Researcher: The target is a GIY-YIG domain-containing protein from unclassified Candidatus Dependentiae, possibly a single domain of it: MEYFFVYMLQCKDDSYYIGQTDNIERRLSEHSEGLSEYTKIRRPVELVFLENCQTREAAFELERKIKKWSRKKKQALIEKNWNKISYFAKKKF

The starting binder is an antibody Fv: VH: QVQLKQSGPGLVQPSQSLSITCTVSGFSFLYSADHWVRQSPGKGLEWLGLITQYGYERYSPAFISRLSISEDNSKSQVFFKMNSLQADDTAIYFCARLILSGFSLSMAYWGQGTSVTVSS VL: DIVMTQSQKFMSTTVGDRVSITCKASQNVNSYLAWYQQKPGQSPKLLIYSASRRFTGVPDRFTGSGSGTDFTLTISNMQSEDLADYFCQQLDYDRPRTFGGGTKLEIK

What does the site look like?

Modeller: I number each chain sequentially and mark antibody residues H: for heavy and L: for light; unprefixed residues are the target's. All structures and binding outcomes here are predictions from modelled complexes, not measurements.

A target helix presents E25, L28, S29, S32 and E33 to CDR-H3 and the light chain, with L:R97 forming a salt bridge to E25. Beside it, CDR-H1 and CDR-H2 cover a largely hydrophobic strand surface including F5, L47, V48 and L50, and reach I85 on another helix. This design is our first baseline.

Researcher: What happens with H:Y31L, H:L100V, L:S31A and L:D94Y together?

Modeller: Predicted affinity is far lower, and the variant has no reliable placement on the target. In the baseline, H:Y31 lies against I24, E25 and L50 and hydrogen-bonds to E25, which leucine's side chain cannot do. Valine has less reach toward L28 and L47, and tyrosine cannot keep L:D94's salt bridge to R26. L:S31 only grazes E33. The blame cannot be divided.

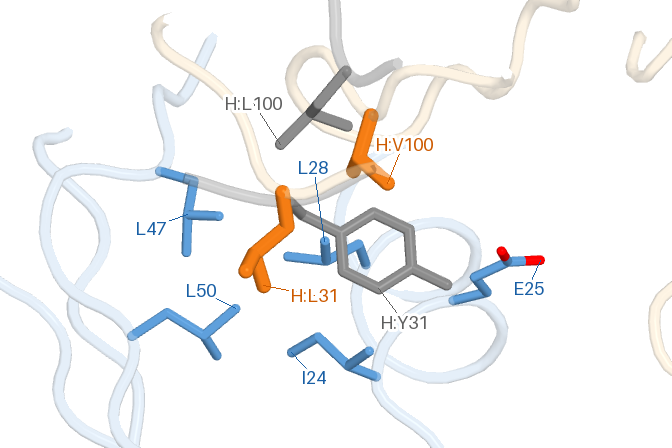
H:Y31L and H:L100V overlaid on the earlier pose near I24, E25, L28, L47 and L50, with old side chains gray, new ones orange and target residues blue. Here and below, any dashes link polar atoms that lie close in one sampled model; some don't hold up in repeat predictions, and the text doesn't count them.

Researcher: How about H:S28N with H:L100Y?

Modeller: The modelled interface improves, and this becomes the baseline. H:Y100, in CDR-H3, keeps the leucine's contacts with L28 and L47, while the backbone of H:F103 gains a hydrogen bond to S32. H:N28 touches I85 more lightly than the serine does. The larger ring may seat the loop better, though neither edit is tested alone.

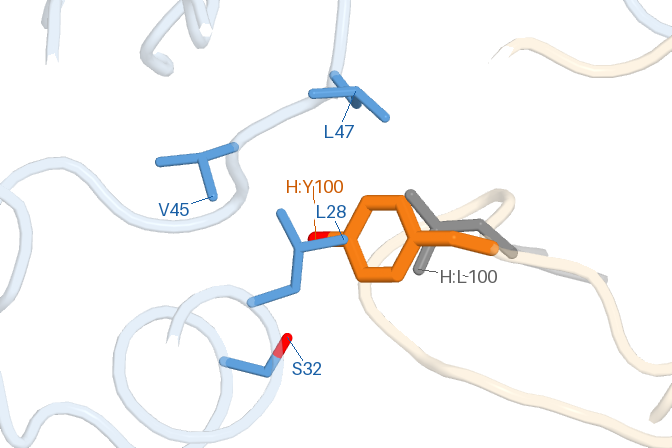
H:L100Y beside L28, S32, V45 and L47.

Researcher: And H:F27L, H:Y31P, H:F103I and L:D94R?

Modeller: The calculation strongly disfavors them and finds no dependable pose. They remove the rings that meet F88 (H:F27), P44 and V45 (H:F103), and I24, E25 and L50 (H:Y31). Proline also constrains CDR-H1, and L:R94 puts positive charge near R26. Any of these could contribute.

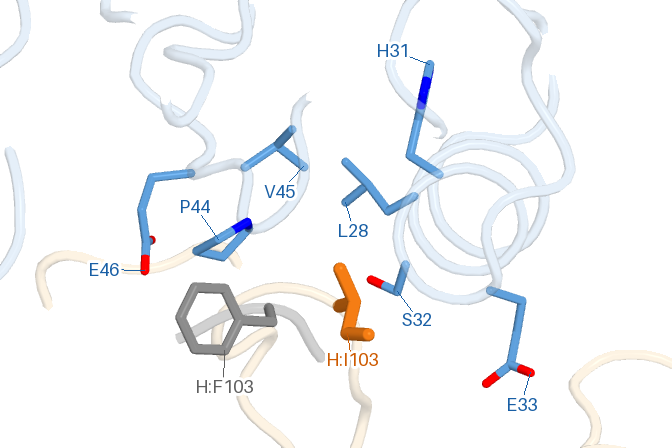
H:F103I overlaid on the earlier pose near S32, P44 and V45.

Researcher: What does H:L105F do alone?

Modeller: It is predicted to be harmless but brings no clear gain, so the baseline stays. In CDR-H3, the leucine rests against E25; the ring also reaches L28, and H:Y100 gains a hydrogen bond to S32. There seems to be room for it, but extra contacts need not mean a better design.

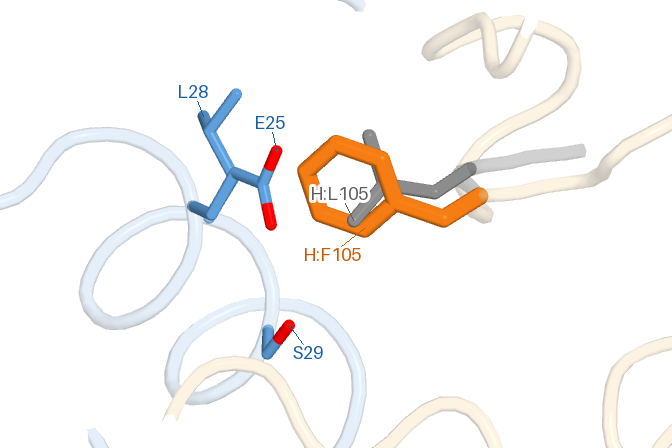
H:L105F beside E25, L28 and S29.

Researcher: What about H:A33R?

Modeller: That edit is predicted to be very harmful, leaving the complex without a trustworthy pose. H:A33, in CDR-H1, just brushes E25. Arginine might seem a natural partner for glutamate, but H:Y31 and L:R97 already engage it, and a long charged side chain probably cannot fit here.

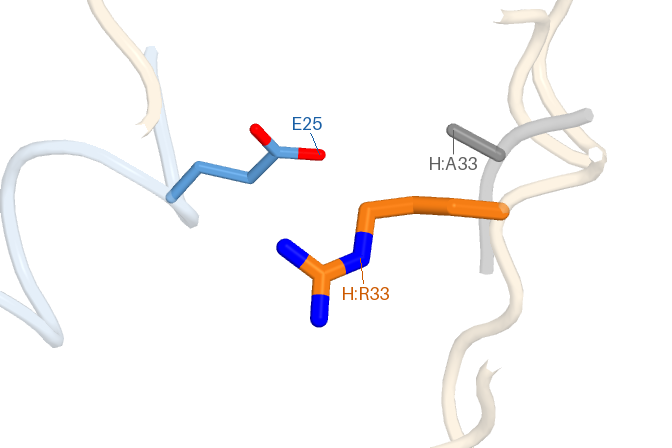
H:A33R near E25.

Researcher: How do H:Y54K and L:Y32T fare?

Modeller: The modelled interface deteriorates severely, and the docking becomes uncertain. H:Y54, in CDR-H2, covers Y3 and F5, where lysine would bring charge to an aromatic surface. L:Y32, in CDR-L1, lies along S29 and E33 and hydrogen-bonds to the S29 backbone, probably beyond threonine's reach. Either change could be responsible.

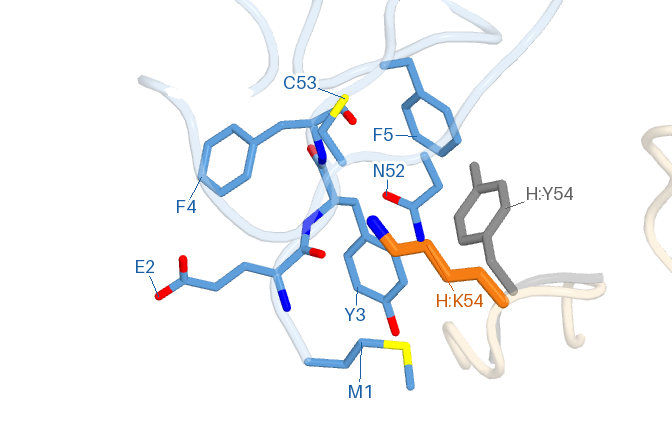
H:Y54K overlaid on the earlier pose near Y3, F5 and N52.

Researcher: Take H:F29L, H:Y54E, H:Y56W and L:Y93E.

Modeller: Predicted affinity is much lower, with no settled binding position. Glutamate replaces both the ring over Y3 and F5 and L:Y93, which rests on E25, R26 and S29, so repulsion from E25 is plausible. Tryptophan adds bulk where H:Y56 meets Y3. H:F29 has no persistent target contact to lose.

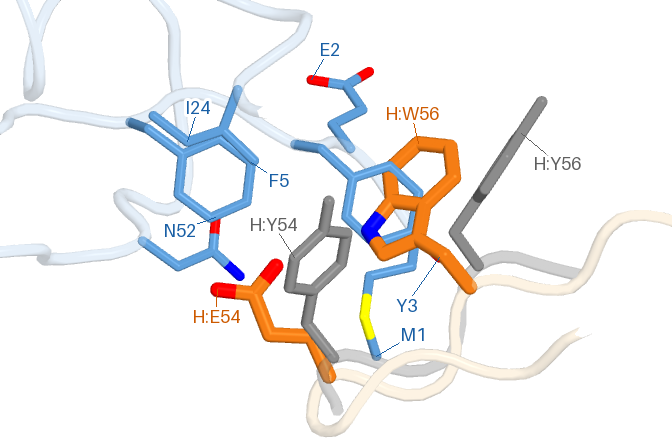
H:Y54E and H:Y56W overlaid on the earlier pose near Y3, F5 and N52.

Researcher: What of H:F27L with H:Y100D?

Modeller: The pair is heavily disfavored by the calculation, which cannot place the antibody with confidence. Aspartate puts a short, charged group where H:Y100 meets hydrophobic L28 and L47, a likely mismatch. H:F27L also removes the ring touching F88, so the effects are entangled.

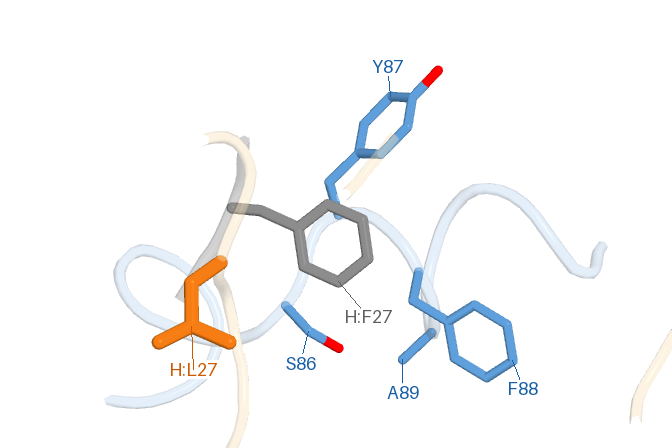
H:F27L overlaid on the earlier pose near S86, Y87, F88 and A89.

Researcher: And H:N28Q, H:F29Y, H:Y56E and H:L105F?

Modeller: Together they are predicted to be helpful, and all carry into the new baseline. H:F105 again extends from E25 to L28. H:Q28 skims I85 and A89 instead of I85 and S86, and H:Y29 makes no lasting target contact. H:E56 stays against Y3, though the backbone hydrogen bond there disappears. Since H:L105F alone is neutral, the gain presumably involves the other edits, but the contacts do not show how.

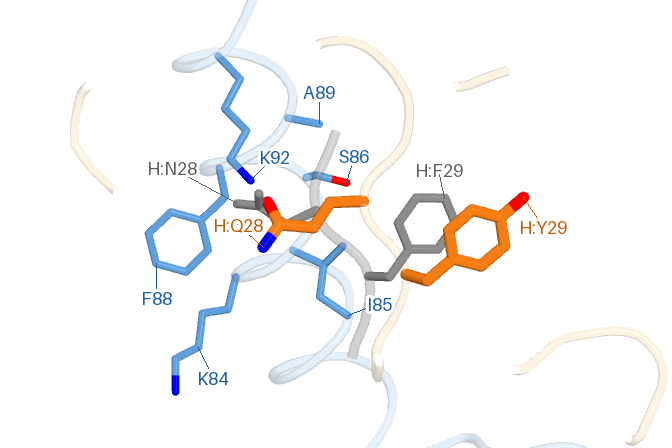
H:N28Q and H:F29Y near I85, S86 and A89.

Researcher: What comes of H:L30I, H:E56Y, H:R58V and H:Y100L?

Modeller: Predicted affinity falls steeply, and no convincing pose emerges. Leucine cannot supply H:Y100's hydrogen bond to S32. Isoleucine's branching may disturb H:L30's fit against L47, V48 and I85, and valine removes a positive charge near E25. H:E56Y restores the ring beside Y3. Both reversions are compatible with the starting pose, so the new edits or the combination may be at fault.

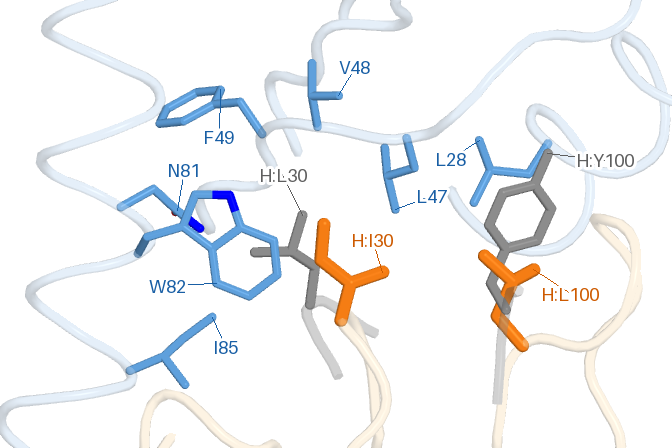
H:L30I and H:Y100L near L28, L47, V48 and I85.

Researcher: How does H:S104G do?

Modeller: The calculation favors it, making it the baseline. Serine and glycine both make only glancing contact with S32, but the neighboring backbone changes partners: H:F103 loses its hydrogen bond to S32, and H:G102 gains one to E46. Glycine's flexibility may let the tip of CDR-H3 settle against the target strand.

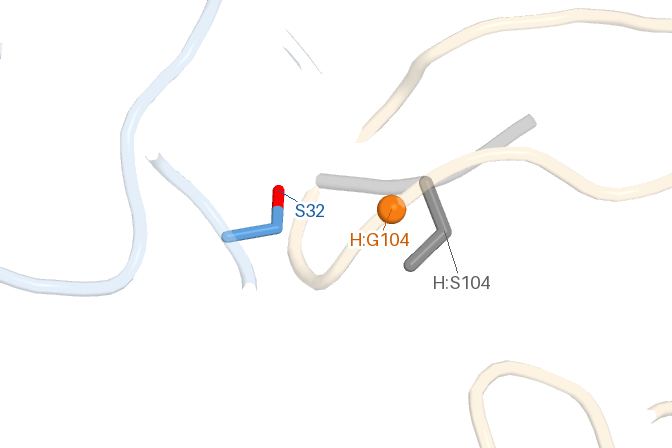
H:S104G near S32.

Researcher: What about H:F27W, H:S101V, L:Y32H and L:Y93L?

Modeller: The modelled interface deteriorates, so the baseline stands. H:F27 now sits against W82, whereas tryptophan shifts to S86 and A89. H:V101 loses the serine's slight touch on E46. L:H32 hydrogen-bonds to S29 and keeps E33, but L:L93 retains only E25, giving up R26 and S29. The backbone hydrogen bonds from H:G102 to E46 and L:S31 to E33 also vanish, suggesting a looser fit at both ends.

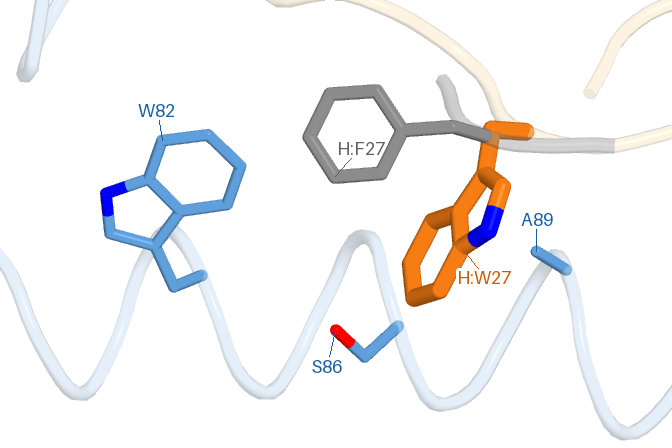
H:F27W near W82, S86 and A89.

Researcher: And H:M107E with L:D94N?

Modeller: They are predicted to be severely harmful, although their own contacts hardly change. H:107 does not steadily touch the target with either residue, and L:94 still grazes N23. Elsewhere, H:Y100 leaves L28 and S32 to hydrogen-bond with E25, while H:Y31 loses its bond to E25. A charge at the base of CDR-H3 may unsettle the loop, though L:D94N cannot be excluded.

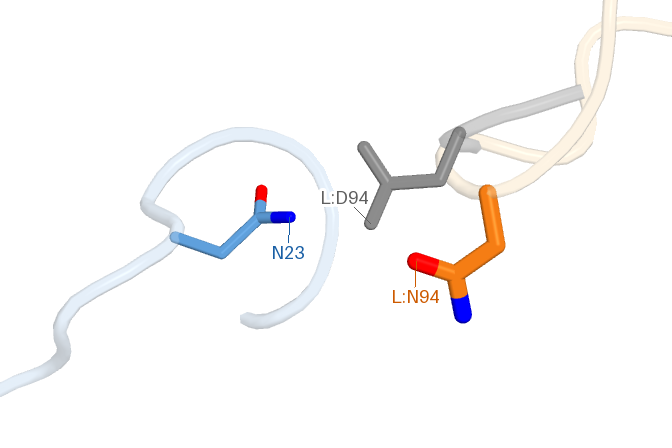
L:D94N near N23.

Researcher: How do H:Y54W and H:Y100I compare with the baseline?

Modeller: Predicted affinity is far lower. Tryptophan keeps F5, L50 and N52 and adds Y3. Isoleucine keeps L28 but loses L47 and the tyrosine's hydrogen bonds to S32 and the L28 backbone. The bonds from H:G102 to E46 and L:S31 to E33 go too. These losses point toward H:Y100I, without isolating it.

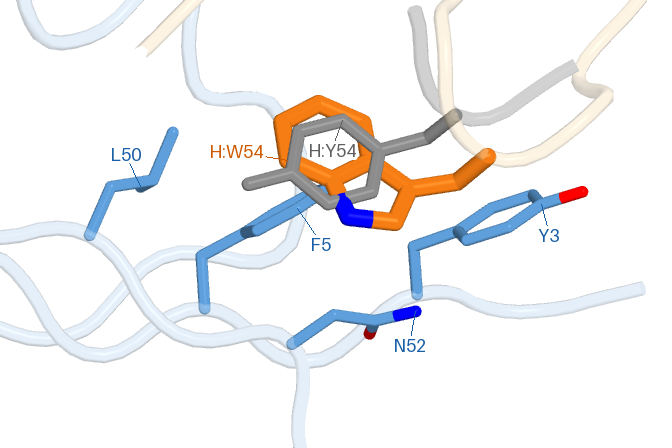
H:Y54W beside Y3, F5, L50 and N52.

Researcher: What happens with H:E56Y and H:G104P?

Modeller: This variant is disfavored by the calculation. Tyrosine adds M1 to the Y3 contact, proline presses against S32, H:L30 gains W82, and L:D94 pairs with R26. However, H:G102 loses its bond to E46, H:F103 leaves P44, and H:R58 loses a salt bridge to E25. Proline's rigidity may undo the loop shape that glycine allows.

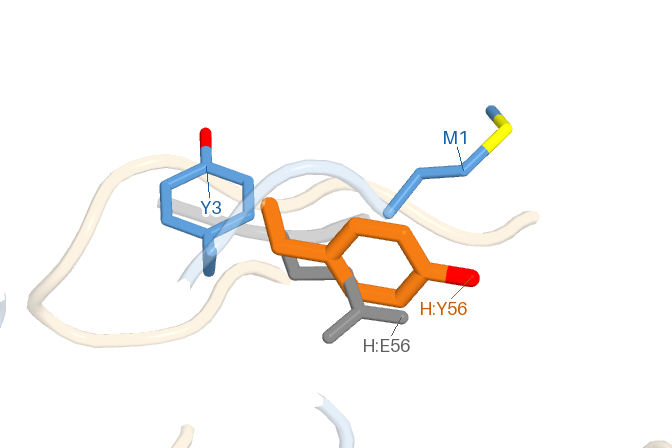
H:E56Y beside M1 and Y3.

Researcher: And H:Y54N with H:E56Q?

Modeller: Predicted affinity is essentially unchanged, and the baseline stays. Asparagine gives up L50 and N52 but keeps F5 and gains Y3, including a backbone hydrogen bond that may compensate. Glutamine meets Y3 as glutamate does. In this pairing, neither the ring nor the charge appears essential.

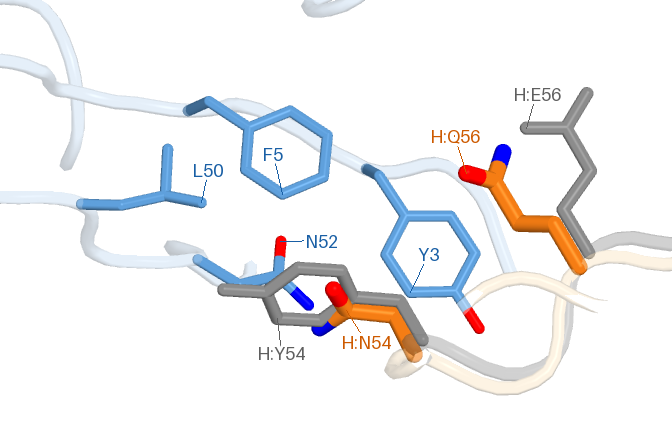
H:Y54N and H:E56Q near Y3, F5, L50 and N52.

Researcher: Which design comes out best overall?

Modeller: The baseline reached with H:S104G, which also carries H:S28Q, H:F29Y, H:Y56E, H:L100Y and H:L105F relative to the start. It is predicted to bind far better than the starting design, with a confidently modelled interface.

Its sequence is: VH: QVQLKQSGPGLVQPSQSLSITCTVSGFQYLYSADHWVRQSPGKGLEWLGLITQYGEERYSPAFISRLSISEDNSKSQVFFKMNSLQADDTAIYFCARLIYSGFGFSMAYWGQGTSVTVSS VL: DIVMTQSQKFMSTTVGDRVSITCKASQNVNSYLAWYQQKPGQSPKLLIYSASRRFTGVPDRFTGSGSGTDFTLTISNMQSEDLADYFCQQLDYDRPRTFGGGTKLEIK

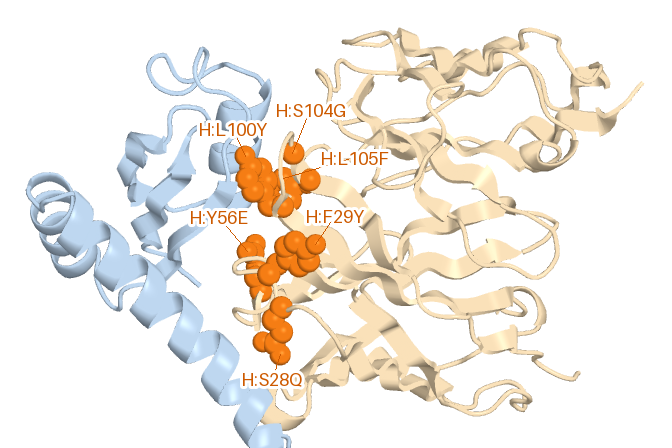
The whole final complex, with the target pale blue, the binder pale orange and side chains that differ from the start as orange spheres.

Researcher: So what does this target want from a binder?

Modeller: The predictions favor hydrophobic cover over L28, L47 and L50, with polar groups that reach the helix. Tyrosine at H:100 supplies both, lying against L28 and L47 while hydrogen-bonding to S32. Glycine at H:104 is the one edit favored on its own, apparently by letting the loop backbone meet E46.

The best model surrounds E25 with H:Y31, H:R58 and L:R97. It keeps aliphatic H:L30 against L47, V48, F49 and I85, aromatic H:F27, H:F103 and H:F105 against W82, P44 and L28 respectively, and tyrosines at L:32 and L:93 along the helix. CDR-H2 allows some latitude, accepting neutral amides at H:54 and H:56 together.

The calculation argues most directly against arginine at H:33. With less certainty, because the edits come in groups, it also disfavors replacing H:Y31 or H:Y100 with smaller residues, putting charge at H:54 or H:107, and stiffening H:104 with proline.